Redesigning a minibinder against a YraN family protein

The starting design is an 87-residue minibinder that rests two helices against its target, a YraN family protein from a Cloacimonadota bacterium. Every structure and outcome here comes from computer prediction, not from laboratory measurement.

Target sequence: MINTVAKGTRKEKACADELEERGYITRKSIRVKYQKVDFFGFDVMALAKDGSHMLFVQVKSNRCDMKTRDAIKKLKLPPSIKKEIWIWKDRKYFIKEYYS

Starting design: MKKKKKKLSKEKVKILKQLIVIIFIFFLKDATDEEIELLAKFLSKITGFSAEDIEKVADEIIKKGGVDDEDLKKLELLIKAVNEFAQ

Predicted starting complex, target first:
């Protein structure tokens, strides 16, 4: 049996579930033997049902450091790919940060 | 009157290639025909290639059961073509 890291944490599932409730098709990150590919730290990816845009989301527990925020700001993606950080607080809710 | 510069830098091409590869790796596993069509529309918007051509690449990857080094080279060629013809 090949074991991948694709089975996400509880917070990644919560993020994907919320996005699917909003009408997105979601995928949780898979870290397999594609070592030449930089995943940029994103944990959840979502595609709008009309194909107009994607969300790339980093999911963090309790806090997010400035190094992570600085890196996502500097990552230049096509405008149709929105960058976000969702911070899982108190095992109850997300604080969401948007990085166009 | 000045010409508008359209070339993507080598760094942007590298990032775009990696994004497209990540998207293919993650979204094509267990994708329905409808999901492939939506993904192709999205990728057509950011690459400039027809959704039909992108669906053909996606279908070939699905039949193989994954993305290999030859698929990465095909995707790189698509990105270079967009870079050279973009306005």
């Amino acid at each position: 049996m090949i074991n991948t890291v694709a089975k996400g944490t509880r917070k990644e599932k919560a993020c994907a579930d919320e996005l699917e409730e909003r009408g997105y098709i979601t995928r949780k990150s898979i870290r397999v033997k594609y070592q030449k590919v930089d995943f940029f730290g994103f944990d959840v990816m979502a595609l709008a049902k009309d194909g107009s845009h994607m969300l790339f989301v980093q999911v963090k527990s309790n806090r997010c450091d400035m190094k992570t925020r600085d890196a996502i700001k500097k990552l230049k993606l096509p405008p149709s790919i929105k960058k976000e950080i969702w911070i899982w607080k108190d095992r109850k809710y997300f604080i969401k940060e948007y990085y166009s | 009157m000045k010409k508008k510069k359209k070339k993507l830098s080598k760094e942007k091409v590298k990032i775009l290639k990696q994004l497209i590869v990540i998207i293919f790796i993650f979204f094509l596993k267990d994708a329905t025909d409808e999901e492939i069509e939506l993904l192709a529309k999205f990728l057509s918007k950011i690459t400039g290639f027809s959704a039909e051509d992108i669906e053909k690449v996606a279908d070939e990857i699905i039949k193989k059961g994954g993305v290999d080094d030859e698929d990465l080279k095909k995707l790189e060629l698509l990105i270079k073509a967009v870079n050279e013809f973009a306005q």

On the binder's first helix, Leu19, Ile22 and Ile23 cover a hydrophobic target surface that includes Phe39, Phe40, Met54 and Phe56, while binder Phe26 and Phe27 make backbone hydrogen bonds to target Arg27. On the second helix, Glu35 forms a salt bridge with that arginine, and binder Leu38 and Phe42 lie against target Leu47. Each mutant is built on, and compared with, the best design so far, called the template.

1. Q: Relative to the starting design, would L38I be expected to raise or lower binding? A: Raise it, most likely. On the second helix, Ile38 keeps leucine's contacts with target Leu47 and Lys49 but gives up Gly51. Binder Phe42 takes over that glycine, and binder Leu39 reaches target Leu47, so the new branching may let its neighbours settle more closely. The mutant becomes the template.

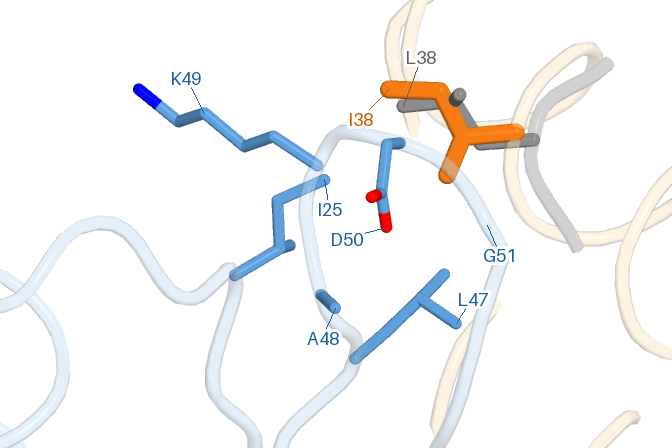
L38I beside target Leu47, Lys49 and Gly51, with the old side chain gray, the new one orange and target residues blue. Each close-up shows one of several predicted models, with close polar atoms joined by dashes; the text counts only contacts that most of the models share.

2. Q: Is I46V+T47D+G66D predicted to be the better binder? A: Yes, predicted better. All three replacements lie in loops. Val46 touches target Pro78 as isoleucine does, Asp47 grazes target Pro79 where threonine has no lasting contact, and position 66 has none either way. Binder Ile22 trades target Phe40 for Met45, and binder Phe27 gains target Ala46. No single replacement can take the credit, and all three carry forward.

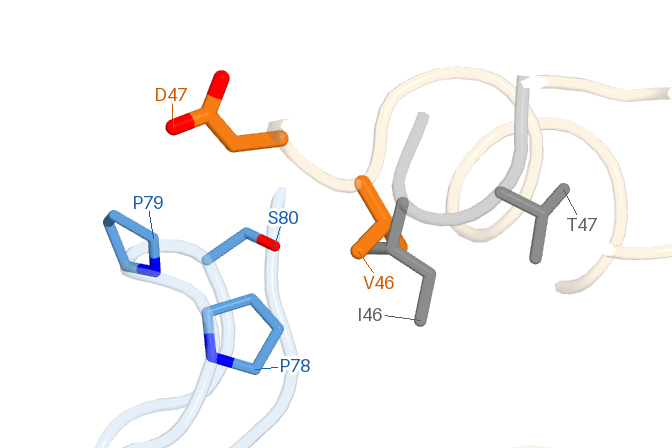
I46V and T47D near target Pro78, Pro79 and Ser80.

3. Q: In which direction does F26Y push predicted binding? A: Nowhere; it stays about level. On the first helix, Tyr26 keeps the backbone hydrogen bond to target Arg27 and still meets Ser29 and Met45, but lacks phenylalanine's packing against target Arg27 and Phe39. A new contact between binder Ile25 and target Val37 may compensate. The template keeps Phe26.

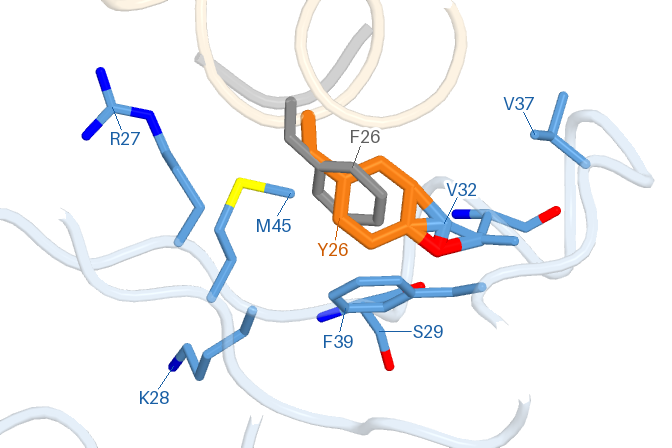
F26Y among target Arg27, Ser29, Phe39 and Met45.

4. Q: Would A31S be expected to raise or lower binding? A: Neither; it likely changes little. In a binder loop, Ala31 only brushes target Arg27, whereas serine hydrogen-bonds to it. Binder Phe27 loses its backbone bond to the same arginine, however, so one bond seems to substitute for another. The replacement is dropped.

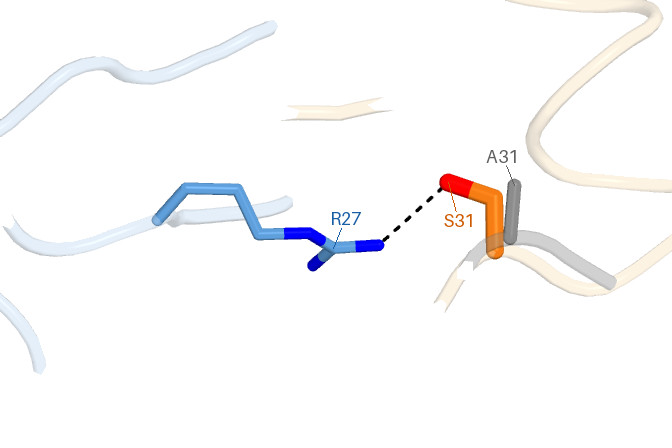
A31S next to target Arg27.

5. Q: Is D30I predicted to bind better than the template? A: No, predicted comparable. The loop's Asp30 hardly reaches target Arg27, while isoleucine lies against it, and binder Ile22 regains target Phe40. Losing a negative charge near the arginine may cancel the added packing. Asp30 stays.

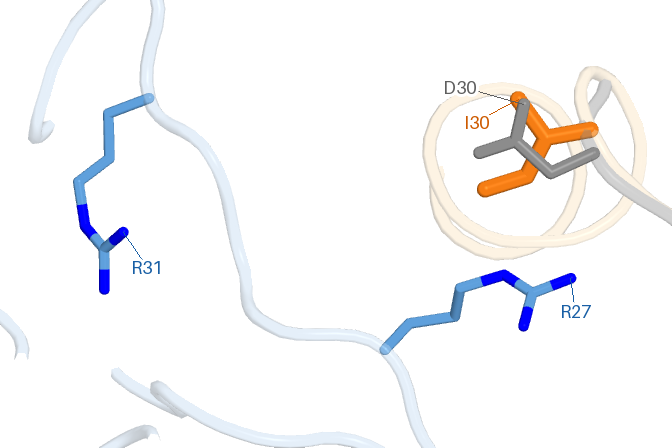
D30I with target Arg27 and Arg31.

6. Q: Which way does A31V move modelled binding? A: Downward. Valine, like alanine, only skims target Arg27. Binder Phe27 loses target Ile25 and Ala46, although binder Ile22 picks up target Phe40. Valine's particular shape may unsettle the nearby end of the first helix, but its own contacts offer no explanation. The template is unchanged.

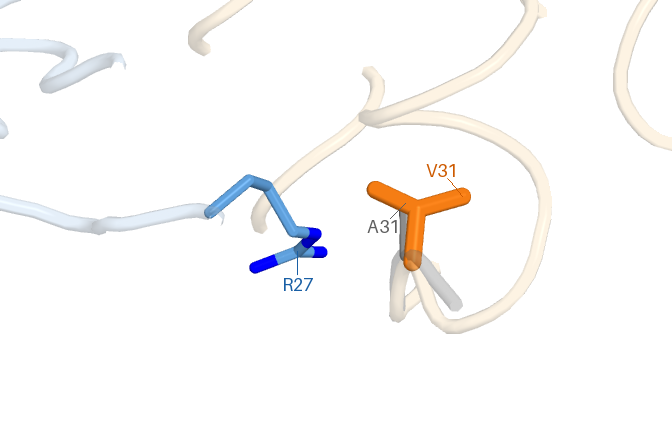
A31V beside target Arg27.

7. Q: Relative to the template, would I38Q be expected to raise or lower binding? A: Lower it, most likely. Ile38 rests on target Leu47 and Lys49, whereas glutamine holds only the lysine, and binder Leu19 also slips off target Pro78. Since both leucine and isoleucine reach target Leu47, a polar amide is probably a poorer partner for that nonpolar side chain. Ile38 remains.

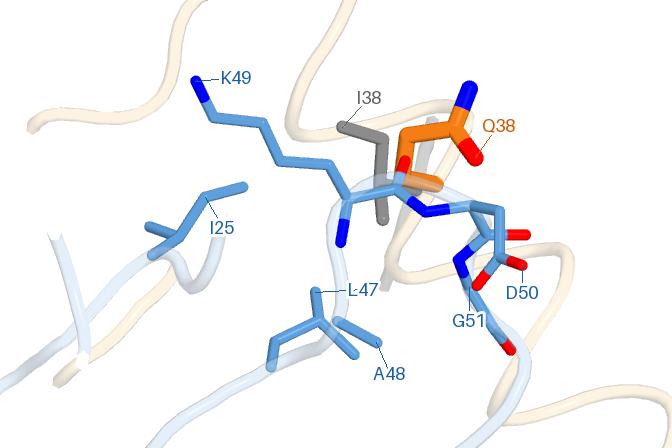
I38Q near target Ile25, Leu47 and Lys49.

8. Q: Is the F26M mutant predicted to be the better binder? A: Yes, predicted better. Met26 preserves the backbone hydrogen bond to target Arg27 and the packing against Arg27, Ser29 and Met45, though not target Phe39. Binder Ile22 loses target Met45, and binder Phe27 loses target Ala46. A flexible chain may fit more easily than a ring, but the contacts alone do not explain the gain. Met26 joins the template.

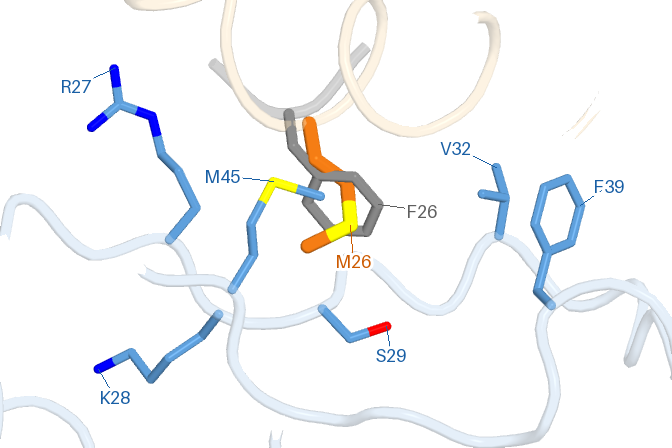
F26M among target Arg27, Ser29, Phe39 and Met45.

9. Q: In which direction does I15T push computed binding? A: Nowhere much. On the first helix, Ile15 is only just within reach of target Lys76 and Leu77, and threonine leans on target Phe40 instead. So lightly engaged a position probably has little to lose from a smaller, more polar side chain. The template retains Ile15.

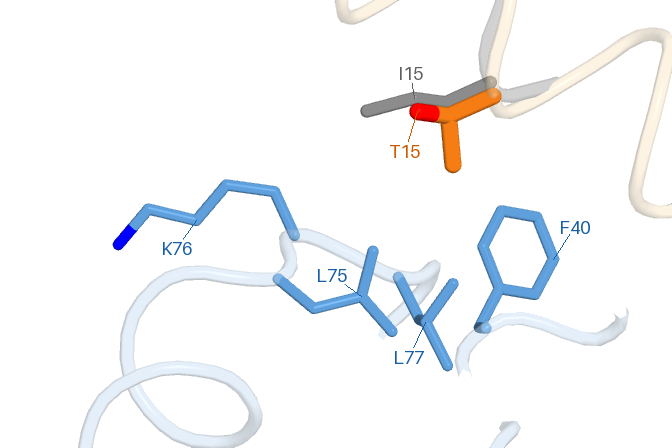
I15T with target Phe40, Lys76 and Leu77.

10. Q: Would Q18L be expected to strengthen or weaken binding? A: Weaken it, most likely. Gln18, on the first helix, grazes target Asp38, while leucine settles against target Phe40. Binder Ile22, Met26 and Phe27 gain contacts too, but binder Leu16 leaves target Pro78 and binder Ile23 leaves target Met45. Those losses may outweigh the gains, or a polar group may better suit the nearby aspartate. Gln18 stays.

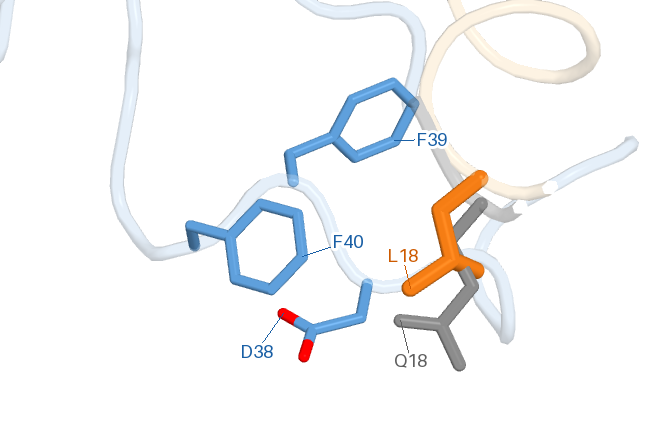
Q18L beside target Asp38, Phe39 and Phe40.

11. Q: Is V46I predicted to improve on the template? A: No, predicted comparable. The restored loop isoleucine sits on target Pro78 just as valine does. Binder Met26 gains target Lys28, and binder Leu16 loses target Pro78. Either side chain appears adequate, which hints that mutant 2 owes more to one or both aspartates, although the template has since changed. Val46 is kept.

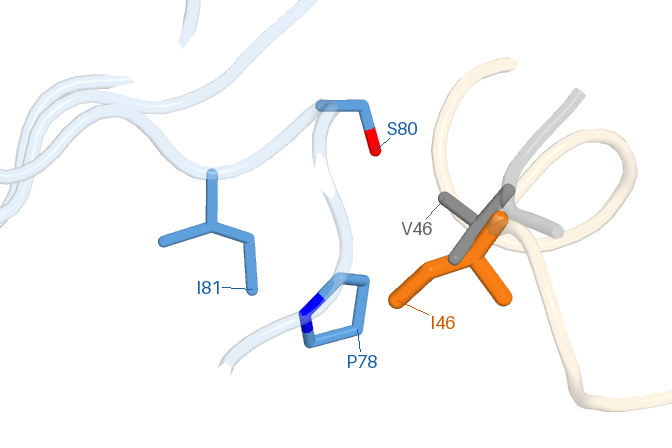
V46I near target Pro78, Ser80 and Ile81.

12. Q: Which way does L19V shift predicted binding? A: Neither way; it roughly stays put. From the first helix, Leu19 reaches target Phe56, Leu77, Pro78 and Ile81. The shorter valine keeps only Phe56 of these but adds target Phe40, suggesting that this broad hydrophobic patch accepts more than one nonpolar shape. The template keeps Leu19.

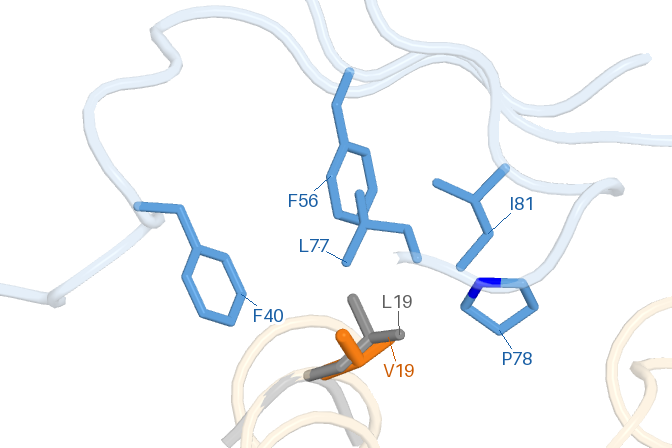
L19V among target Phe40, Phe56, Leu77, Pro78 and Ile81.

13. Q: Would L19N+A31G+E35S be expected to raise or lower binding? A: Lower it, most likely by a lot. Asn19 abandons leucine's hydrophobic partners and meets only target Phe40. Ser35 loses glutamate's salt bridge to target Arg27 and merely brushes target Ile25 and Leu47, while Gly31 skims the arginine as alanine does. The lost packing and charge pairing are both plausible causes, but their shares cannot be separated. None of the three is kept.

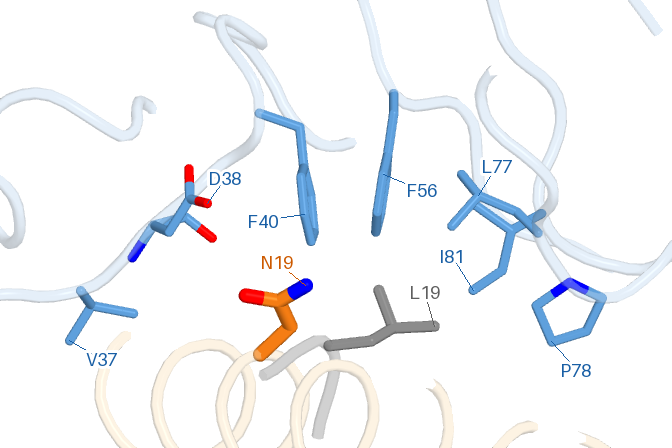
L19N with target Phe40, Phe56, Leu77, Pro78 and Ile81.

14. Q: Is M26T predicted to be the better binder here? A: No, predicted comparable. Threonine still lies against target Arg27 and Met45, but lacks methionine's contact with target Ser29 and its backbone hydrogen bond. Binder Ile22 regains target Met45, perhaps making up the difference. Neither that bond nor a long side chain seems essential at this position. Met26 stays.

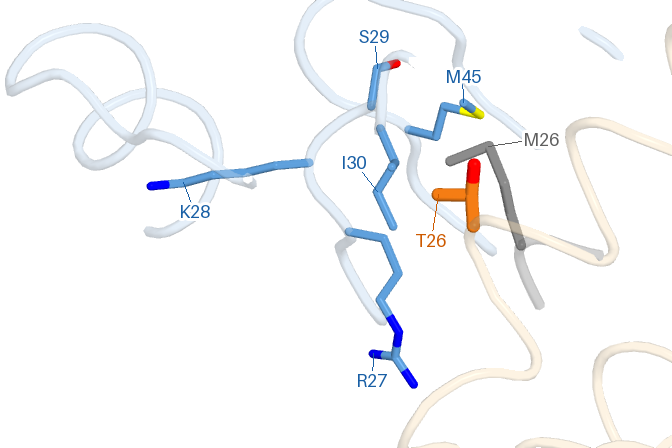
M26T beside target Arg27, Ser29 and Met45.

15. Q: In which direction does F42K push modelled binding? A: Steeply downward. Binder Phe42, on the second helix, nestles among target Leu47, Gly51, His53, Met54, Ser80 and Ile81. The mutant cannot be placed reliably on the target, so its contacts are unknown. Presumably lysine cannot match the ring's packing, and its charge is costly to bury in this largely nonpolar site. The template is unchanged.

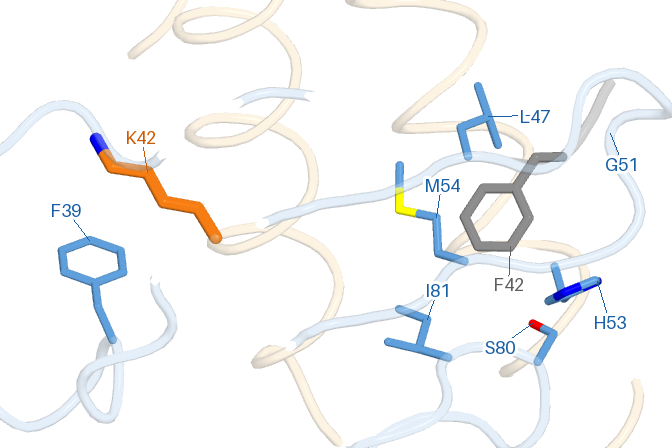
F42K laid onto the template's pose, with target Leu47, His53, Met54 and Ile81.

16. Q: Relative to the template, would I23K be expected to raise or lower binding? A: Lower it sharply, most likely. On the first helix, Ile23 contacts target Met45 and Met54, and lysine exchanges the latter for target Phe56. Binder Leu19 loses target Pro78 and Ile81, while binder Ile22 moves from target Phe39 to Val37. A charge amid these hydrophobic residues seems to disturb the packing along the helix. Ile23 remains.

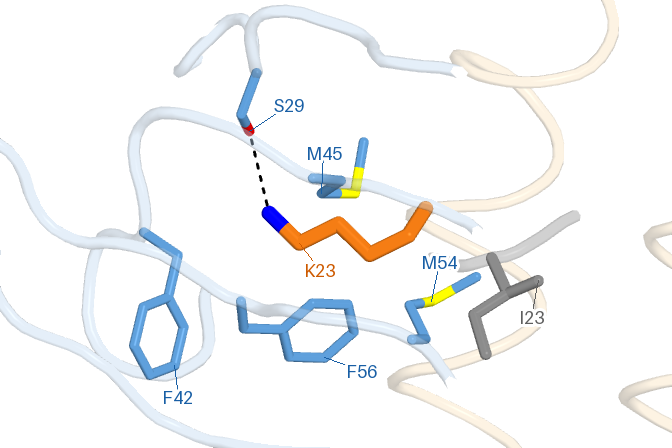
I23K among target Met45, Met54 and Phe56.

17. Q: Is the A31I mutant predicted to bind better? A: Yes, predicted better. Isoleucine only grazes target Arg27, as alanine does, but contacts shift along the first helix. Binder Ile22, Ile25 and Met26 gain target Met45, Gln35 and Lys28 respectively, while binder Leu19 loses target Ile81 and binder Ile23 loses target Met45. The effect may be indirect, and the contacts leave unclear why the similar valine fares worse on an earlier template. Ile31 is carried forward.

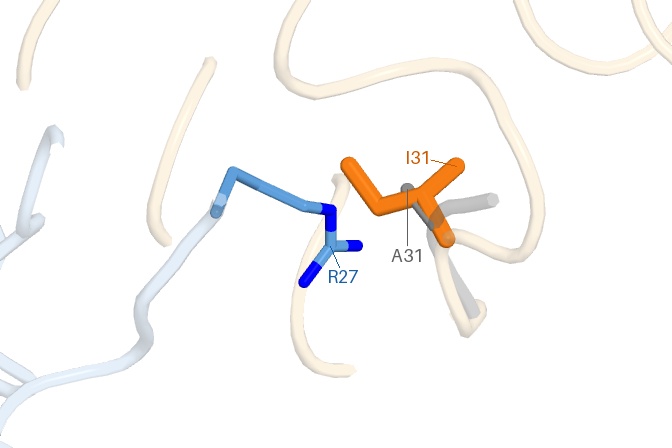
A31I next to target Arg27.

The best design overall is mutant 17, which carries F26M+A31I+L38I+I46V+T47D+G66D. It is predicted to bind far better than the starting design, and its interface is modelled with confidence.

Final design: MKKKKKKLSKEKVKILKQLIVIIFIMFLKDITDEEIEILAKFLSKVDGFSAEDIEKVADEIIKKGDVDDEDLKKLELLIKAVNEFAQ

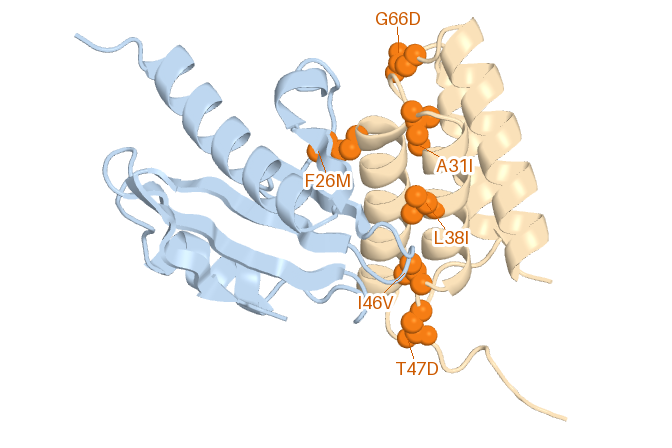
The whole final complex, with the target pale blue, the binder pale orange and side chains that differ from the start as orange spheres.

Against this target, the predictions favor two helices with a continuous nonpolar face. Binder Phe42 fills the site around target Leu47, Met54 and Ile81, and binder Ile23 meets Met54. Position 38 does best with isoleucine against target Leu47, and position 19 takes leucine or valine against target Phe56. Around target Arg27, the favored design keeps a salt bridge from binder Glu35 and backbone hydrogen bonds from binder Met26 and Phe27, though none is shown to be indispensable alone.

At binder position 26, methionine is preferred to an aromatic ring, with threonine comparable. Position 31 favors isoleucine for unclear reasons, position 46 accepts valine or isoleucine, and the aspartates at 47 and 66 are supported only as part of a group. The predictions argue against lysine at 23 or 42, glutamine at 38, leucine at 18, valine at 31 and the combination L19N+A31G+E35S. An added contact does not by itself improve predicted binding, so each replacement is best judged together with what its neighbours gain and lose.